User: The target is an archaeal HEPN domain-containing protein.

Target: MRIDKHIQKSIRFEETMQKLDDENDYETIVEICMLASAHYINASLHKIGRLRIDKDIKHNVLEGFLKREKPFDNSEEVSILIGRLERLRPSHVYGSGKNGEIARVAKECYFKIKQICEGIL

Starting minibinder: ESDDDDDDDDEAAVDKAFDQFLDALDKAKASGGKGSGDARKKVLKAFRKFLKAYDNQLDKEAKEEE

Predicted structure:
């Protein structure tokens, strides 16, 4: 997927986050934050020449790829952030999360990833 | 020739599913939130359909690599 298309999808997902309710739509918010983050990360990887133009890395592989390959200076921070997003999807088992808190944490992870990726793009 | 329309078709399907999700979301907001149990089920269903279309596009790329 081209860089500009990745960014357009991330922006559209970000706009949709603002239409959703943190308390009632937290599952959808987490998924959207994950996809928007994955798009920004893939756009950045394409920009620095780490991916073929027609290849993207799936969101559930990004954490390990970034931790291992360290393709850019902030790769470890982005790896931690995307990994946190992945763990918000499968389970909120620890019992400490309110629905709104989970949505806010997911959005924080996305906006931090976005800021880092924008510095690369 | 429409050989390159395959990429367009996949993205169009993903975009269409997302538009359907947004439409379902707008309907849920119009219901005032409280009587919206059915509308919220439709929002979640539309979102899951979008997710499936999105993942299918990624799986297609992975298959061509291997």
């Amino acid at each position: 997927m081209r860089i500009d298309k990745h960014i357009q999808k991330s922006i559209r997902f970000e706009e949709t986050m603002q239409k959703l309710d943190d308390e009632n739509d937290y599952e959808t918010i987490v998924e959207i934050c994950m996809l928007a983050s994955a798009h920004y990360i893939n756009a950045s990887l394409h920009k620095i020449g780490r991916l073929r133009i027609d290849k993207d890395i799936k969101h559930n592989v990004l954490e390990g790829f970034l931790k291992r390959e360290k393709p850019f200076d902030n790769s470890e921070e982005v790896s931690i952030l995307i990994g946190r997003l992945e763990r918000l999807r499968p389970s909120h088992v620890y019992g400490s999360g309110k629905n709104g808190e989970i949505a806010r944490v997911a959005k924080e992870c996305y906006f931090k990833i976005k800021q880092i990726c924008e510095g690369i793009l | 020739e429409s050989d390159d329309d395959d990429d367009d078709d996949d993205e169009a399907a993903v975009d269409k599913a997302f538009d359907q999700f947004l439409d379902a979301l707008d309907k849920a907001k119009a219901s005032g939130g409280k009587g919206s149990g059915d509308a919220r089920k439709k929002v979640l269903k539309a979102f899951r359909k979008f997710l499936k279309a999105y993942d299918n596009q990624l799986d297609k790329e992975a298959k061509e690599e291997e």

Expert: All structures and binding effects here are computational predictions, not experimental measurements.

User: Label D15Y+Y54Q+A62Q as a predicted gain, loss or neutral for binding.

Expert: A large loss. The mutant cannot be placed reliably on the target. Originally, binder Asp15 forms a salt bridge with target Lys9, and Tyr54 lies against target Leu35 and His39, hydrogen-bonding to the latter; Ala62 has no steady partner. Removing both charge and ring probably costs anchorage.

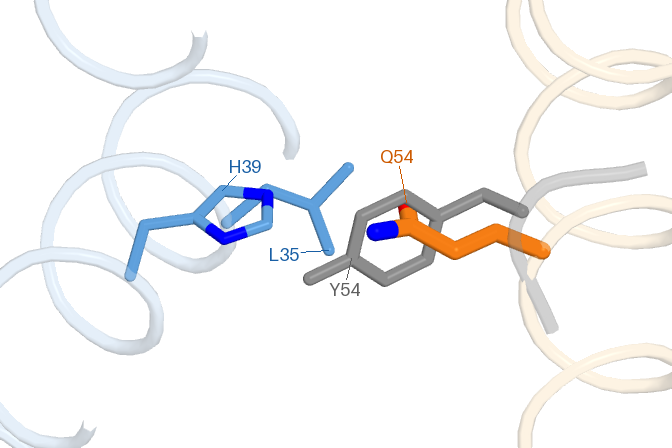
Y54Q beside target Leu35 and His39, with the old side chain gray, the new one orange and target residues blue. In every panel, a dashed line is a polar contact in that particular model; a bond that most other predictions lack is treated as absent in the text.

User: Is predicted binding increased, decreased or unchanged by F50L+Y54V+D55E?

Expert: Decreased, with no dependable binding position. In the starting binder, Phe50 and Tyr54 on the second helix cover target Phe13, Leu35 and His39, while Asp55 only grazes target His59. Smaller side chains may leave that largely nonpolar patch underfilled.

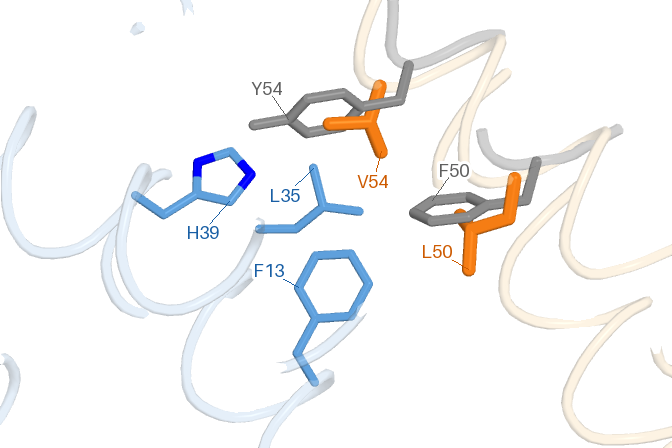
Y54V and F50L with target Phe13, Leu35 and His39.

User: Is the binder improved by E11D+A28R+E61L?

Expert: It appears so in the predictions, and this becomes the working design. On the binder's first helix, Asp11 pairs with target Lys9 as well as Lys5, and Arg28 takes over the salt bridge to target Asp25 from Arg40. Leu61 replaces a glutamate unfavorably near target Asp56, nestling against Met1 and Asp56 with a backbone hydrogen bond to the latter. Binder Asp15 and Asp55 also gain bridges to target Arg12 and Lys58, respectively. Better charge matching may help, but no mutation is isolated.

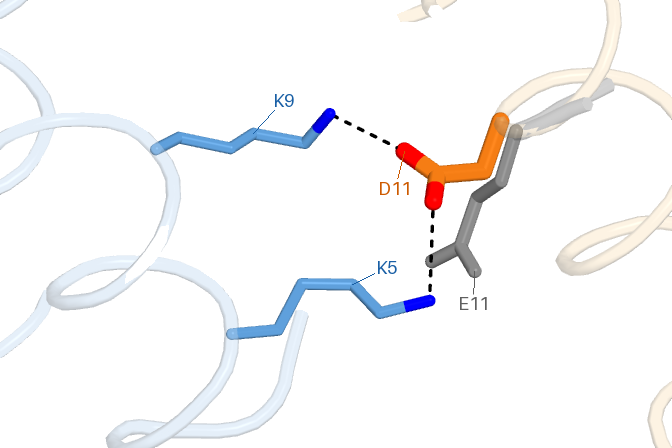
E11D with target Lys5 and Lys9.

User: Is L22F a predicted gain, loss or neutral?

Expert: A loss. Binder Leu22 rests on target Thr16, and phenylalanine reaches Lys19 too. However, binder Phe18 loses target Thr16, and Phe50 loses target Leu35, suggesting that the bulkier ring disturbs the surrounding fit.

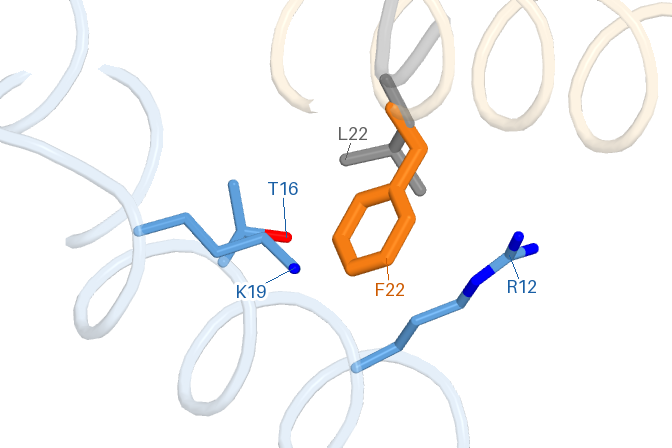
L22F with target Arg12, Thr16 and Lys19.

User: How do you classify the predicted effect of F21L+D59Y+L61R on binding?

Expert: Greatly decreased, leaving the binder's placement uncertain. In the working design, Phe21 contacts target Thr16 and Thr28, Asp59 pairs with target Lys58, and Leu61 meets target Met1 and Asp56. Shrinking the ring, removing the acid or charging the nonpolar contact could each contribute.

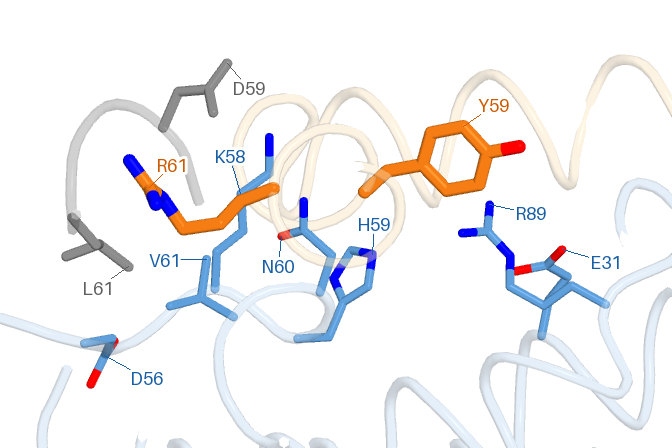
L61R and D59Y overlaid on the earlier pose, near target Asp56, Lys58 and His59.

User: Does K34R+L44Y+L61F improve the binder?

Expert: It appears not; predicted binding hardly changes, so the working design stays. Binder Phe61 preserves leucine's contacts, Tyr44 settles against target Glu27 and Thr28, and loop residue 34 remains unengaged. Gains elsewhere, including binder Tyr54 against target Phe13, may be offset by losses such as Asp15's bridge to target Lys9.

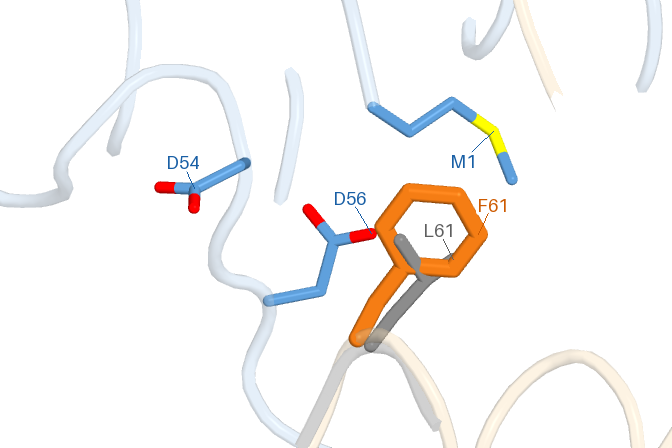
L61F with target Met1, Asp54 and Asp56.

User: Gain, loss or neutral: what is predicted for D8E?

Expert: Neutral, and it is not kept. The longer binder side chain turns a glancing contact with target Lys5 into a salt bridge. Binder Asp11 already pairs with that lysine, perhaps leaving little to gain.

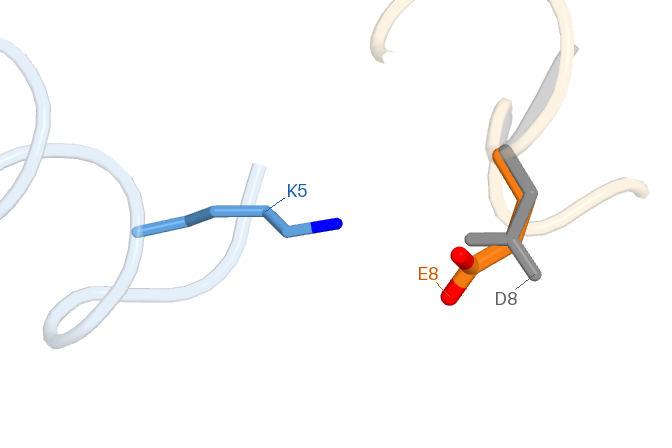
D8E with target Lys5.

User: Does F18E+L44S+Y54P increase, decrease or preserve predicted binding?

Expert: It decreases it sharply, and no convincing complex emerges. Binder Phe18 normally lies across target Arg12, Phe13, Thr16 and Ile32, a mostly uncharged surface that probably suits glutamate poorly. Proline removes Tyr54's ring and may distort the helix, while Leu44 had little contact to lose.

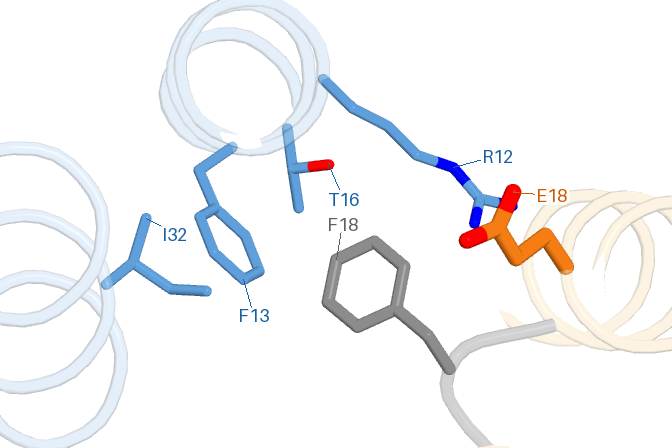
F18E overlaid on the earlier pose, with target Arg12, Phe13, Thr16 and Ile32.

User: Is L58M an improvement?

Expert: It appears so computationally, and it is carried forward. Binder Leu58 sat against target Lys58, whereas methionine only brushes that residue and Met1. Meanwhile, binder Tyr54 gains target Phe13, and Ala62 gains target Lys58. The flexible side chain may let its neighbors seat better.

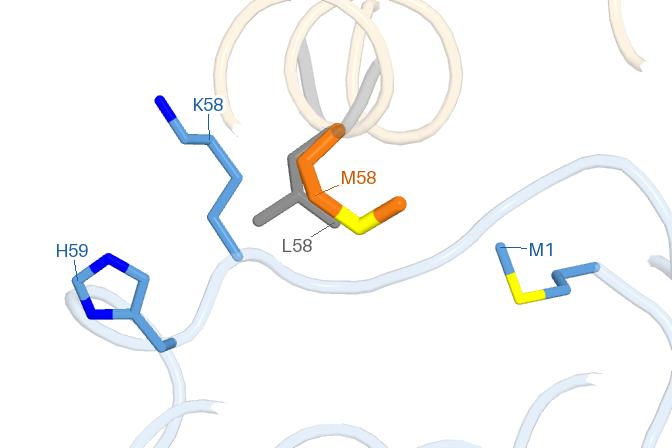
L58M with target Met1, Lys58 and His59.

User: Which label fits G37K+L44I+M58E: predicted gain, loss or neutral?

Expert: Gain, making this the working design. Binder Glu58 lies against target Lys58 and His59, hydrogen-bonding to the histidine's backbone and side chain. Binder Lys37 and Ile44 have no steady partners, and Phe21 loses target Thr16. An acid suits this polar, basic spot and is a plausible contributor, though it is not tested alone.

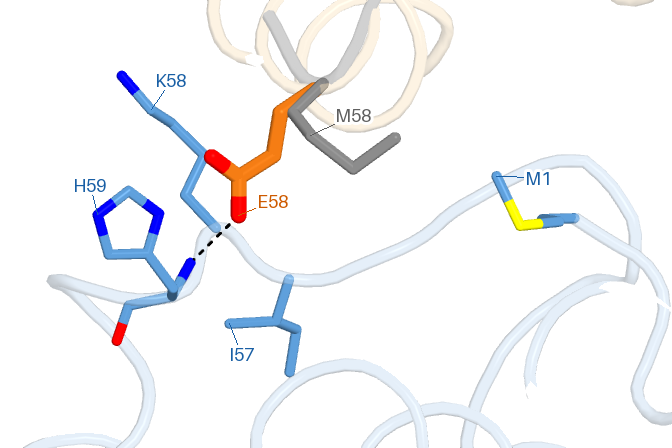
M58E with target Met1, Ile57, Lys58 and His59.

User: Classify predicted binding after D15I+D59E+A62I.

Expert: Greatly decreased, and the binder shifts. Its Glu59 and Ile62 retain contact with target Lys58, but Ile15 gives up aspartate's bridges to target Lys9 and Arg12. Binder Asp11 loses its bridges too, and Phe18 leaves target Ile32. A new bridge from binder Asp10 to target Lys9 apparently cannot compensate.

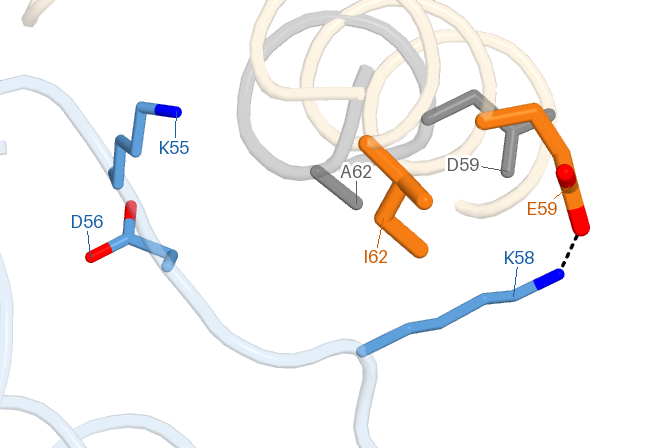
A62I and D59E with target Lys55, Asp56 and Lys58.

User: Is the binder improved by L22Q+Q57P+E58K?

Expert: It appears not; predicted binding worsens greatly. Binder Gln22 swaps nonpolar contact for hydrogen bonds to target Arg12 and Thr16, but residue 58 loses its hold on target Lys58 and His59, and residue 57 its faint contacts. Binder Asp59's salt bridge also disappears. Charge reversal near a target lysine and proline within the helix are both plausible causes.

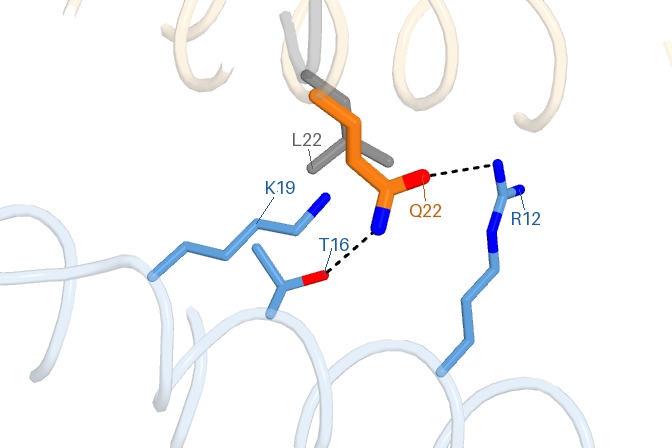
L22Q with target Arg12, Thr16 and Lys19.

User: Is L61H predicted to be a gain, a loss or neutral?

Expert: A loss. Binder His61 still touches target Asp56 but lacks the backbone hydrogen bond and the contact with target Met1. Leucine and phenylalanine make both, suggesting that a nonpolar side chain fits better.

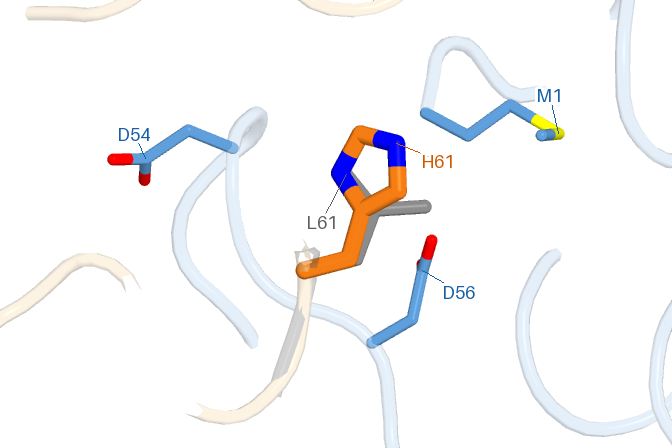
L61H with target Met1, Asp54 and Asp56.

User: Is predicted binding increased, decreased or unchanged with D15F+F21L+R28S?

Expert: Strongly decreased, with the binder displaced. Its Phe15 leans on target Lys9, Arg12 and Phe13 but cannot form salt bridges. Leu21 scarcely reaches target Thr28, and Ser28 lets go of target Asp25, which binder Lys29 picks up. Binder Phe47 also loses target Ile32. The new contacts seem a poor substitute for the old fit.

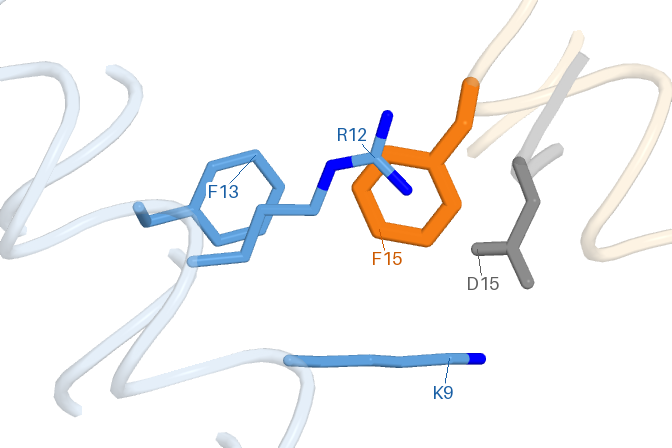
D15F with target Lys9, Arg12 and Phe13.

User: Does R40H+E64V+E66N make a better binder?

Expert: It appears so by prediction, and it becomes the working design. All three binder positions previously lacked steady contacts. Val64 now rests against target Asp54 and Lys55, with a backbone hydrogen bond to Lys55. Asn66 hydrogen-bonds to the backbone of target Arg50 and Arg52 and touches Leu51 and Lys55. His40 merely skims target Asn24 and Asp25, while binder Phe21 regains target Thr16. Shedding negative charge may help the tail settle on this acid-containing target loop.

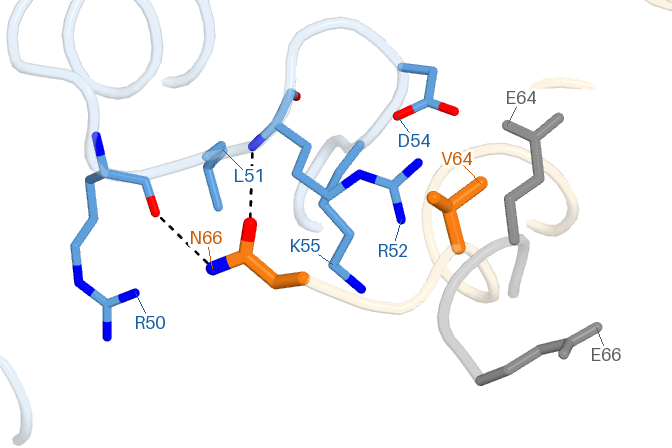
E64V and E66N with target Arg50, Leu51, Arg52, Asp54 and Lys55.

User: Label the predicted effect of D8E+K16Q+G35S as gain, loss or neutral.

Expert: Neutral, so the working design stands. None of these binder positions holds the target steadily before or after mutation, which fits the lack of effect.

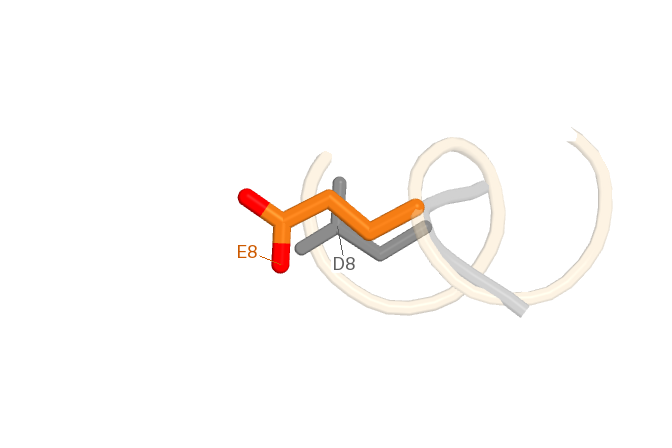
D8E, with no target residue close enough to draw.

User: Which design is best overall, and what does this target want?

Expert: The best carries E11D+A28R+G37K+R40H+L44I+L58E+E61L+E64V+E66N. It is predicted to bind far better than the start, with a confidently modelled interface.

Final sequence: ESDDDDDDDDDAAVDKAFDQFLDALDKRKASGGKGSKDAHKKVIKAFRKFLKAYDNQEDKLAKVEN

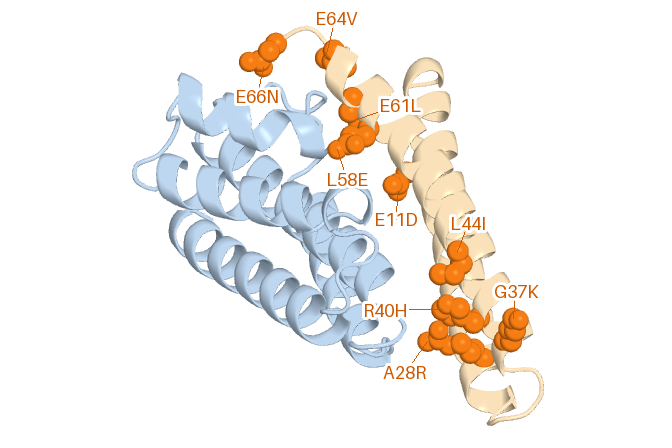
The final complex, with the target pale blue, the binder pale orange and side chains that differ from the start as orange spheres.

The predictions favor an aromatic core of binder Phe18, Phe21, Phe47, Phe50 and Tyr54 over the target surface around Phe13, Thr16, Thr28, Ile32, Leu35 and His39, flanked by binder Leu22 and Leu25. Around it they favor matched charges: binder Asp11, Asp15 and Asp19 facing target Lys5, Lys9 and Arg12; Arg28 facing target Asp25; and Glu58 and Asp59 by target Lys58 and His59. Toward the binder's end, they favor a nonpolar residue at 61, with Val64 and Asn66 engaging the target loop.

They disfavor phenylalanine at binder position 22 and histidine at 61. Judging only from combined mutations, also avoid losing core rings, removing the acid at 15, putting lysine at 58 or introducing proline into the second helix.